Sequence variation in a minibinder for a dUTPase

The target is deoxyuridine 5'-triphosphate nucleotidohydrolase (dUTPase) from Actinomycetota.

Target sequence: MLDPDLLPPSYARAGDAGADLRARHDVVLAPGERALVDTGVAVAVPQGHVGLVHPRSGLAVKHGITVVNAPGTVDSGYRGELKVCLLNTDARESYTVRRGERIAQLVIQPVVTARFVPSDELDDSERGERGFGSSGTH

Starting binder sequence: MWKEFIKEVAKENGVPYLAKWILEDEDGEEIIIAVHLPEASSVEEAEELLDYYYDEYDIEDDNELSLVVIDENDEVKEYKRKKR

Computed backbone of the complex, before any changes:
């Protein structure tokens, strides 16, 4: 009797944008309560990419369950267990998260790392006033 | 590569049994997933879980998913699906 209690994330075979994350343990969320839920998995996010943890639409629509810090950021250097902070936004109804239940989606996508340069001058002012200098005059 | 990632995961999370799963995204980029197997108390039990995952996810490539054990010397030992 094998319980599928820690199924790994999967990209669905057709058309899904993200891999499902599942709860590692049972959690009861009283109205307005939040809890950090373990997933039992870690993901090596490729360099130049970011992982984003989104709410599941079914939980959000049917039960008012969301992810507090959506979209949760998973950096390419993170090696810890993925954890999901769920919030029950319902004013009256508790929700029980069951071990093995799909609680969030993980999306991995390319990301550009911005370089922020301190400036003693108004570089943004020069570009902002004229748009892109070669073609735009405002 | 994956061995360094798996060692870091095991160290960060204090777990001795992991399943290593290698997937590709649409751009051909390799994604490595480490699954904690805290209910496994032996290699044999962990191998049963591995076979279950192969069947549940309809995995055809025997190299896609493997059991990884971190021994007491921090050495990575990999066990692939047993042939039937």
């Amino acid at each position: 009797m094998l319980d599928p209690d820690l199924l790994p994330p999967s990209y669905a075979r057709a058309g899904d944008a993200g891999a499902d994350l599942r709860a590692r343990h049972d959690v009861v969320l009283a109205p307005g309560e939040r809890a950090l839920v373990d997933t039992g998995v870690a993901v090596a996010v490729p360099q130049g990419h970011v992982g984003l943890v989104h709410p599941r639409s079914g939980l959000a629509v049917k039960h008012g369950i969301t992810v507090v810090n959506a979209p949760g950021t998973v950096d390419s250097g993170y090696r810890g267990e993925l954890k999901v902070c769920l919030l029950n936004t319902d004013a009256r109804e508790s929700y029980t998260v069951r071990r093995g239940e799909r609680i969030a989606q993980l999306v991995i996508q390319p990301v550009v790392t911005a370089r922020f340069v301190p400036s003693d001058e108004l570089d943004d002012s020069e570009r902002g006033e004229r748009g892109f200098g070669s073609s735009g005059t405002h | 590569m994956w061995k360094e990632f798996i060692k870091e995961v095991a160290k960060e999370n204090g777990v001795p049994y992991l399943a290593k799963w290698i997937l590709e995204d649409e751009d051909g980029e390799e994604i490595i997933i480490a699954v904690h197997l805290p209910e496994a108390s032996s290699v044999e039990e962990a191998e049963e879980l591995l076979d279950y995952y192969y069947d549940e996810y309809d995995i055809e490539d025997d190299n896609e998913l493997s059991l990884v054990v971190i021994d007491e010397n921090d050495e990575v030992k990999e066990y692939k699906r047993k042939k039937r």

Nothing here is measured in a laboratory; the structures and the effects of the mutations are all computed predictions.

Computationally, a binder carrying glutamine in place of Pro38, asparagine in place of Tyr53 and lysine in place of Tyr57 binds less well than the starting sequence, which remains the parent. Originally, the proline rests on target Leu6, while both tyrosines, in the second helix, cover target Leu7 and Pro8 and hydrogen-bond to that loop's backbone. Polar replacements plausibly suit this greasy patch poorly, but the variant has no reliable pose.

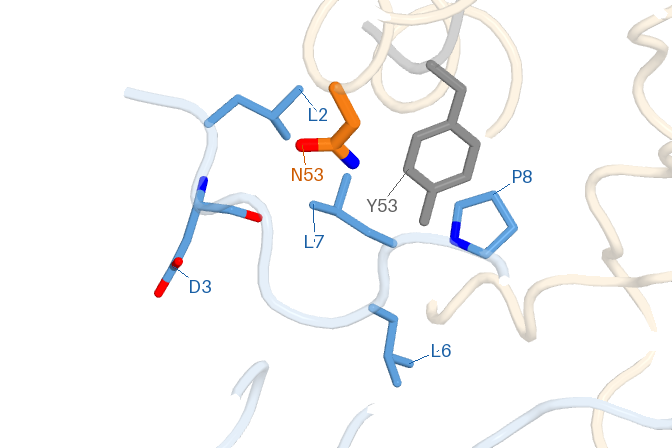
Asparagine (orange) in place of Tyr53 (gray), overlaid on the parent's pose, near target Leu6, Leu7 and Pro8 (blue). Throughout, dashed lines are the polar contacts of just the one model drawn; a bond that most other predictions lack is treated as absent in the text.

With isoleucine in place of Phe5, methionine in place of Ala34 and glycine in place of Ala46, the binder is predicted to stick about as before, and the parent sequence stands. Position 34, in the second strand, pairs its backbone with target Ala42, and methionine adds side-chain packing on target Ala42 and Val43. Position 5, in the first helix, gives up those same two residues, so gain and loss may cancel.

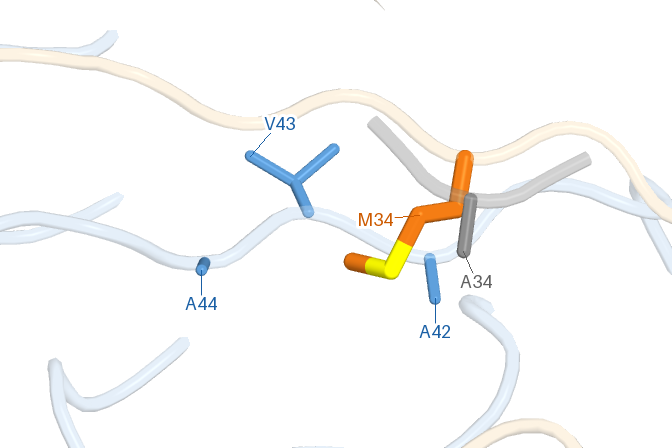
Methionine in place of Ala34, beside target Ala42, Val43 and Ala44.

The next variant has leucine in place of His36 and glycine in place of Asp58; it is predicted to bind far more strongly and becomes the parent sequence. Like histidine, leucine at this second-strand position makes a backbone hydrogen bond with target Gly40 and packs on target Gly40 and Glu81. Loop position 58 has no lasting contact with either residue in place. The contacts do not explain the gain, and neither mutation can be credited alone.

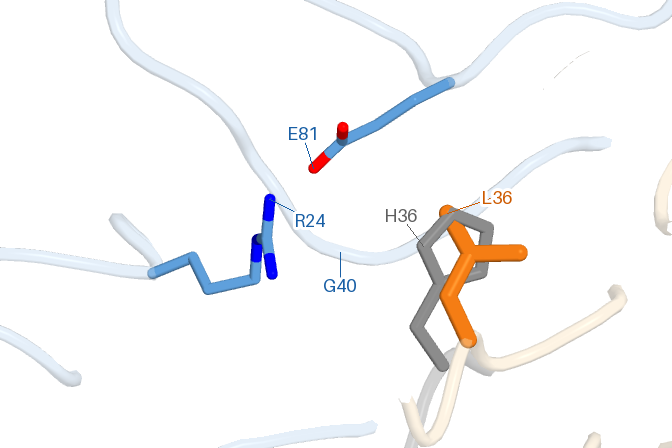
Leucine in place of His36, with target Arg24, Gly40 and Glu81.

Aspartate in place of Glu8, with methionine in place of Ala34, puts predicted binding far below that of the parent sequence, which is kept. Glu8, in the first helix, forms a salt bridge with target Arg79; aspartate, one carbon shorter, touches the arginine but loses the bridge. Methionine again covers target Ala42 and Val43, while binder Phe5 loses target Ala42 and binder Ile33 loses target Val41.

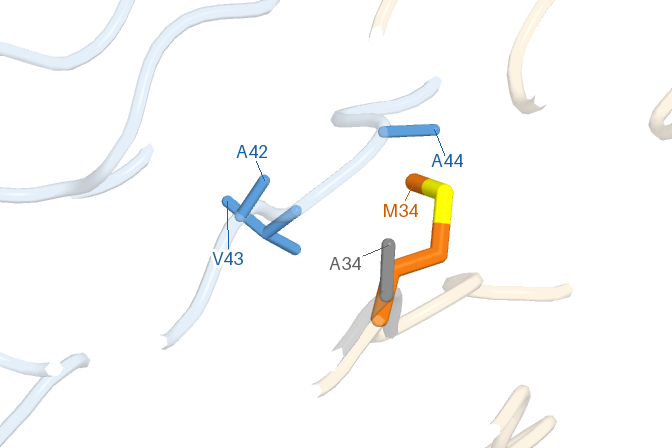
Methionine in place of Ala34, facing target Ala42, Val43 and Ala44.

Given methionine in place of Ala34, lysine in place of Glu47 and glycine in place of Leu65, the binder's hold is expected to loosen, so the parent sequence stays. Positions 47 and 65 make no steady target contact. Methionine spreads across target Ala42 to Ala44, and binder Phe5 loses target Ala42 and Val43, suggesting that the two large side chains compete for one surface.

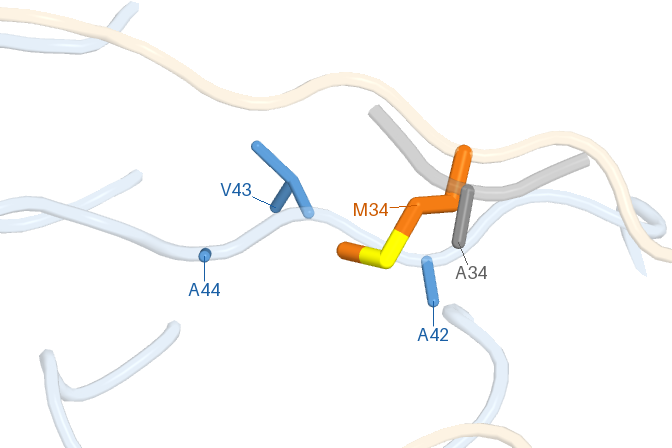
Methionine in place of Ala34, along target Ala42 to Ala44.

In the computation, a binder with aspartate in place of Glu8, methionine in place of Ala34 and valine in place of Ile59 compares very unfavorably with the parent sequence and is dropped. No dependable pose emerges. The first two mutations have already fared badly together, and valine, at a loop position previously clear of the target, does not rescue them.

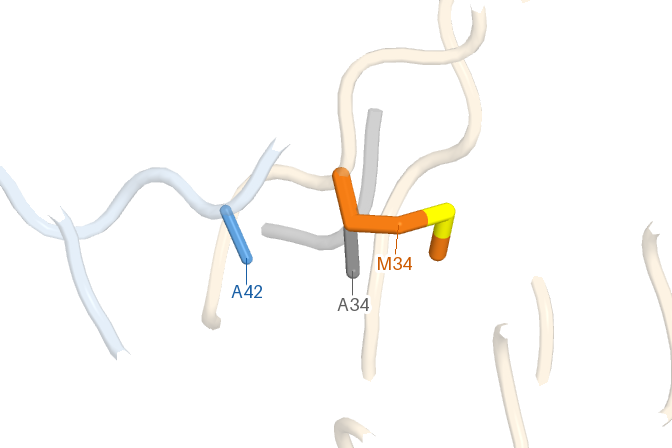
Methionine in place of Ala34, near target Ala42.

Tyrosine in place of Glu8, aspartate in place of Glu30 and arginine in place of Leu36 are predicted to make the binder stick far less tightly, and none is retained. The pose is again uncertain. Tyrosine cannot form the salt bridge to target Arg79, and arginine brings positive charge near target Arg24; either could be costly. Binder Glu30 has no steady contact to lose.

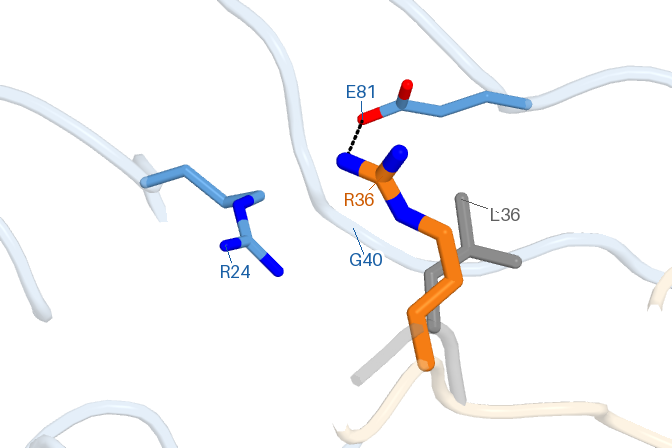
Arginine in place of Leu36, with target Arg24, Gly40 and Glu81.

A variant with only methionine in place of Ala34 and valine in place of Ile59 is predicted to bind far less strongly than the parent sequence and is discarded. Position 59 stays off the target. Methionine covers target Ala42 to Ala44, and once more binder Phe5 loses target Ala42 and binder Ile33 loses target Val41. Crowding is again plausible, this time with Glu8 unchanged.

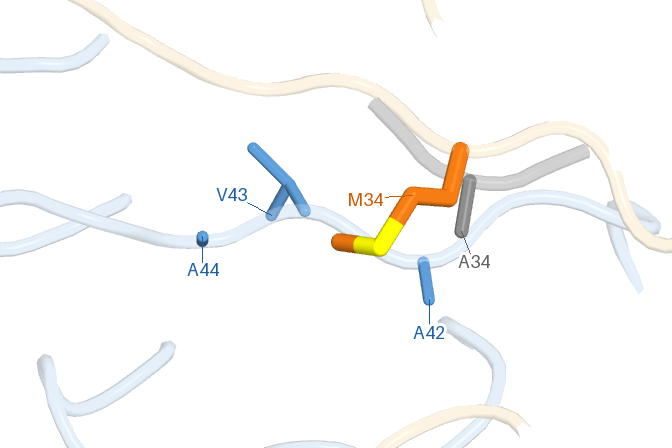
Methionine in place of Ala34, against target Ala42, Val43 and Ala44.

The calculation ranks glutamate in place of Ile31, with glutamine in place of Tyr53, far below the parent sequence, which stands. Ile31, in the second strand, packs on target Pro46 and Ile108, whereas glutamate merely grazes target Tyr11 and Ile108. Glutamine preserves the hydrogen bond to the backbone of target Leu6 but loses the packing on target Leu7 and Pro8. The loss of nonpolar contact is a likely cause.

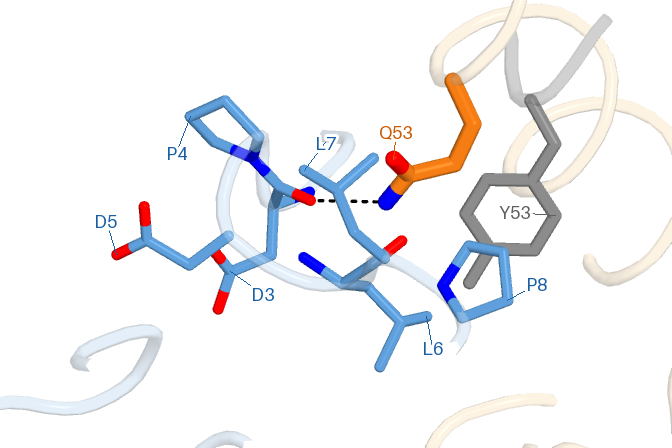
Glutamine in place of Tyr53, by target Leu6, Leu7 and Pro8.

With serine in place of Met1, isoleucine in place of Phe5 and methionine in place of Ala34, the hold is expected to tighten, and this variant becomes the parent sequence. Position 1 makes no steady contact. Isoleucine keeps to target Ala44 and Arg79, while methionine packs on target Ala42 to Ala44. Binder Asp25 and Glu29 also reach target His49. The smaller residue at position 5 probably makes room for methionine, although the same pair brought no net gain in the starting background.

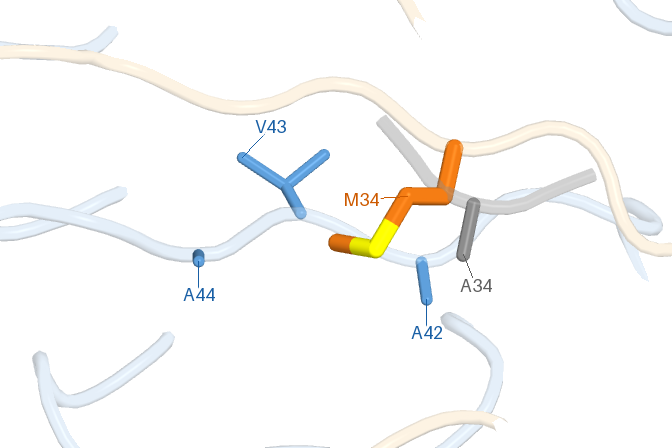
Methionine in place of Ala34, over target Ala42, Val43 and Ala44.

Computationally, leucine in place of both Ile5 and Glu39 gives much poorer binding than the parent sequence, and neither mutation is kept. Leucine at position 5 touches target Ala44 but loses target Arg79. Loop position 39 trades a salt bridge with target Arg24 for a nonpolar contact with the charged target Asp3. Either change could account for the fall.

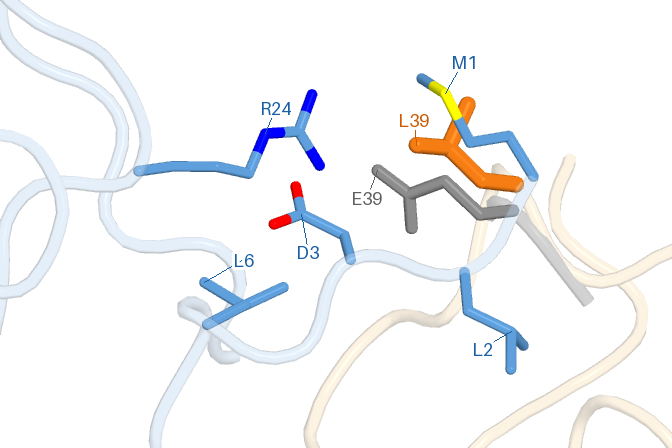
Leucine in place of Glu39, near target Asp3 and Arg24.

Methionine in place of Ile32, asparagine in place of Ala40 and threonine in place of Tyr53 are predicted to make the binder stick less tightly, leaving the parent sequence unchanged. Position 32 keeps its backbone pairing and packing with target Ala44, position 53 still meets target Pro8, and position 40 loses only a faint touch on target Leu2. These contacts offer no clear explanation.

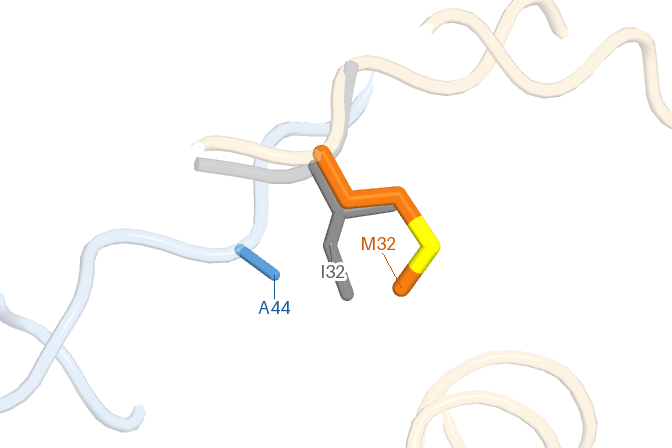
Methionine in place of Ile32, beside target Ala44.

Another variant has isoleucine in place of Glu12, phenylalanine in place of Trp21 and leucine in place of Pro38; its predicted binding is weaker, and it is set aside. Position 12 still packs on target Arg79, though without a complementary charge, and position 21 stays clear of the target. Loop position 38 loses target Arg24. The pose shifts and binder Asp25 and Glu29 leave target His49, so the cost may be spread across the interface.

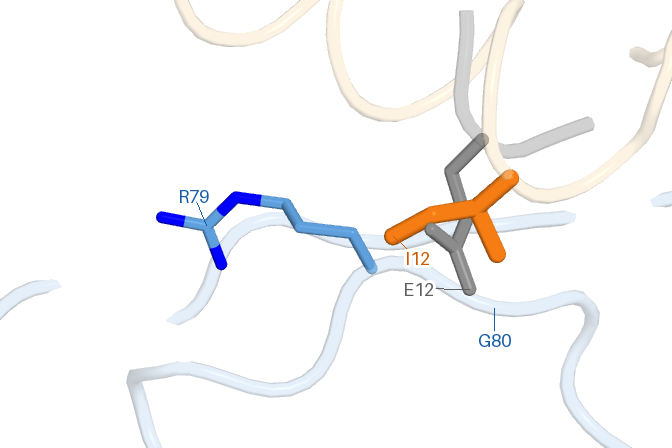
Isoleucine in place of Glu12, next to target Arg79 and Gly80.

Valine in place of Leu23, glutamate in place of Asp25 and tyrosine in place of Met34 put computed binding far below that of the parent sequence, which is retained. In the first strand, valine gains target Tyr11, but glutamate loses the hydrogen bond to target His49. Tyrosine keeps the backbone pairing yet packs only on target Ala42, perhaps because a rigid ring cannot follow the strand as methionine does.

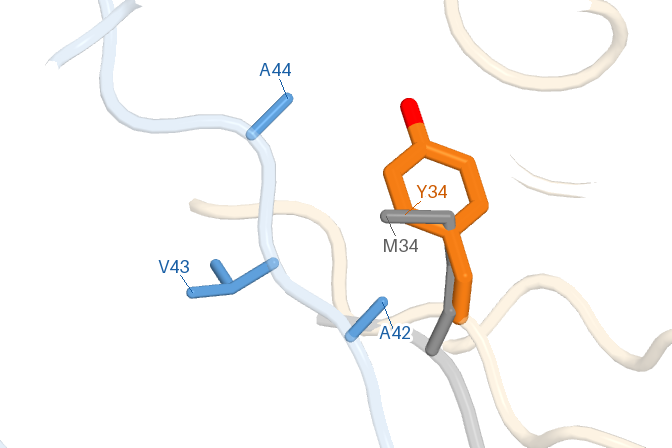
Tyrosine in place of Met34, beside target Ala42, Val43 and Ala44.

Given histidine in place of Asn13, tyrosine in place of Glu29 and phenylalanine in place of Tyr53, the hold is expected to loosen, and the parent sequence stays. Asn13, in the first helix, hydrogen-bonds to the backbone of target Arg79 and Glu81; histidine keeps only the bond to Glu81. Tyrosine preserves contact with target Pro46 and His49, and phenylalanine extends packing to target Leu6 and Leu7. The missing hydrogen bond may outweigh that added packing.

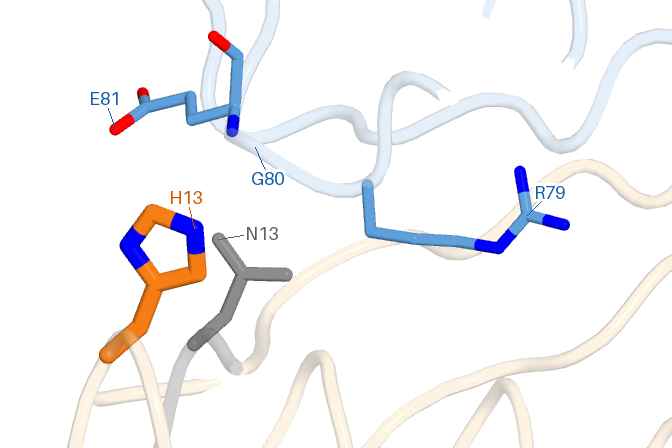
Histidine in place of Asn13, with target Arg79, Gly80 and Glu81.

In the computation, a binder carrying isoleucine in place of Asp25, tryptophan in place of Glu48 and glycine in place of Leu65 compares favorably with the parent sequence and replaces it. Isoleucine packs on target His49, and the hydrogen bond formerly made by Asp25 passes to binder Asp27. Positions 48 and 65 make no steady contact. Engaging the histidine in both ways may help, although no variant isolates this mutation.

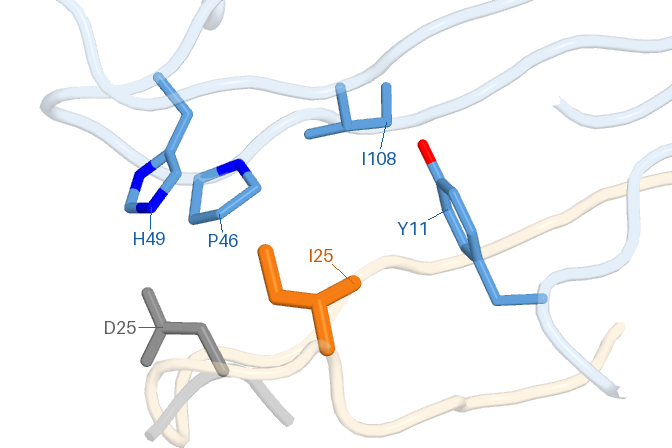
Isoleucine in place of Asp25, with target Tyr11, Pro46, His49 and Ile108.

With glutamate in place of both Trp48 and Tyr52, and valine in place of Ile59, the binder is predicted to stick much as before, and the parent sequence stands. Neither position in the second helix has a steady contact, so Trp48 appears dispensable. The shorter valine loses the contact that Ile59 now makes with target Leu7, at no evident cost.

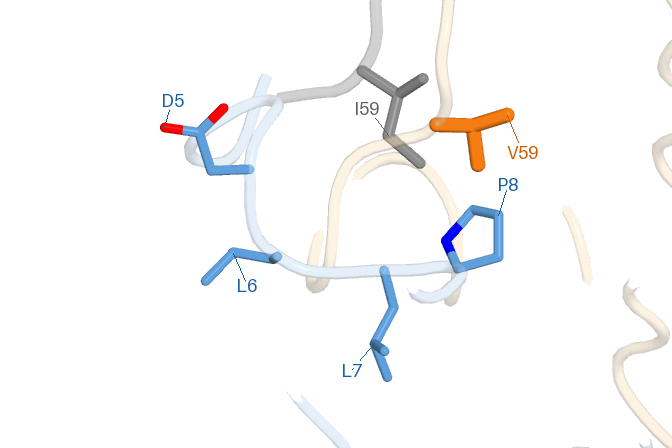
Valine in place of Ile59, near target Leu6, Leu7 and Pro8.

A variant with glycine in place of Ala46 and valine in place of Ile59 is predicted to bind about as strongly as the parent sequence and is not adopted. Helix position 46 stays off the target, and valine again loses target Leu7, suggesting that this peripheral contact contributes little.

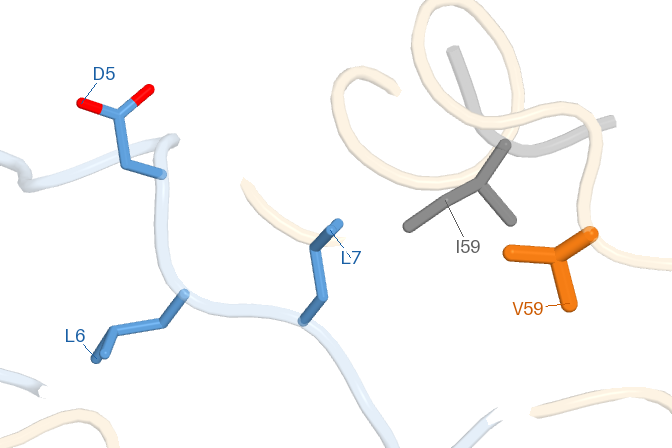
Valine in place of Ile59, near target Asp5, Leu6 and Leu7.

The best design carries Ser1, Ile5, Ile25, Met34, Leu36, Trp48, Gly58 and Gly65. Its interface is modelled with confidence, and it is predicted to bind far better than the starting sequence.

Final binder sequence: SWKEIIKEVAKENGVPYLAKWILEIEDGEEIIIMVLLPEASSVEEAEWLLDYYYDEYGIEDDNEGSLVVIDENDEVKEYKRKKR

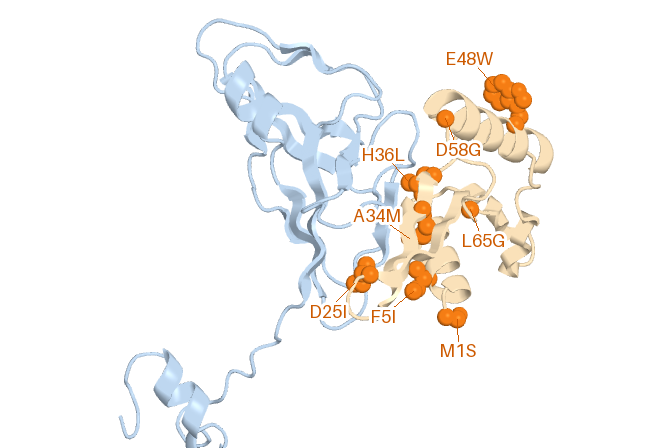
The final complex, with the target pale blue, the binder pale orange and the side chains that differ from the start as orange spheres.

Against this target, the predictions favor a binder strand whose positions 32, 34 and 36 pair with the backbone of target Ala44, Ala42 and Gly40. Its side chains are nonpolar: isoleucine at 31 against target Val43 and Ile108, leucine at 36, and flexible methionine at 34, provided that position 5 holds the smaller isoleucine. Polar partners flank this core, with binder Glu8 bridging to target Arg79, binder Asn13 bonding to the neighboring target backbone, and binder Glu39 bridging to target Arg24. Target His49 is met by a nonpolar residue at binder position 25 and a hydrogen-bonding one at 27.

The predictions disfavor Met34 alongside Phe5, tyrosine at 34, charge at 31 or 36, loss of either salt bridge, and replacement of Tyr53, though each was seen only together with other mutations. In the final design, binder positions 46, 48, 52 and 59 appear tolerant of the changes tried.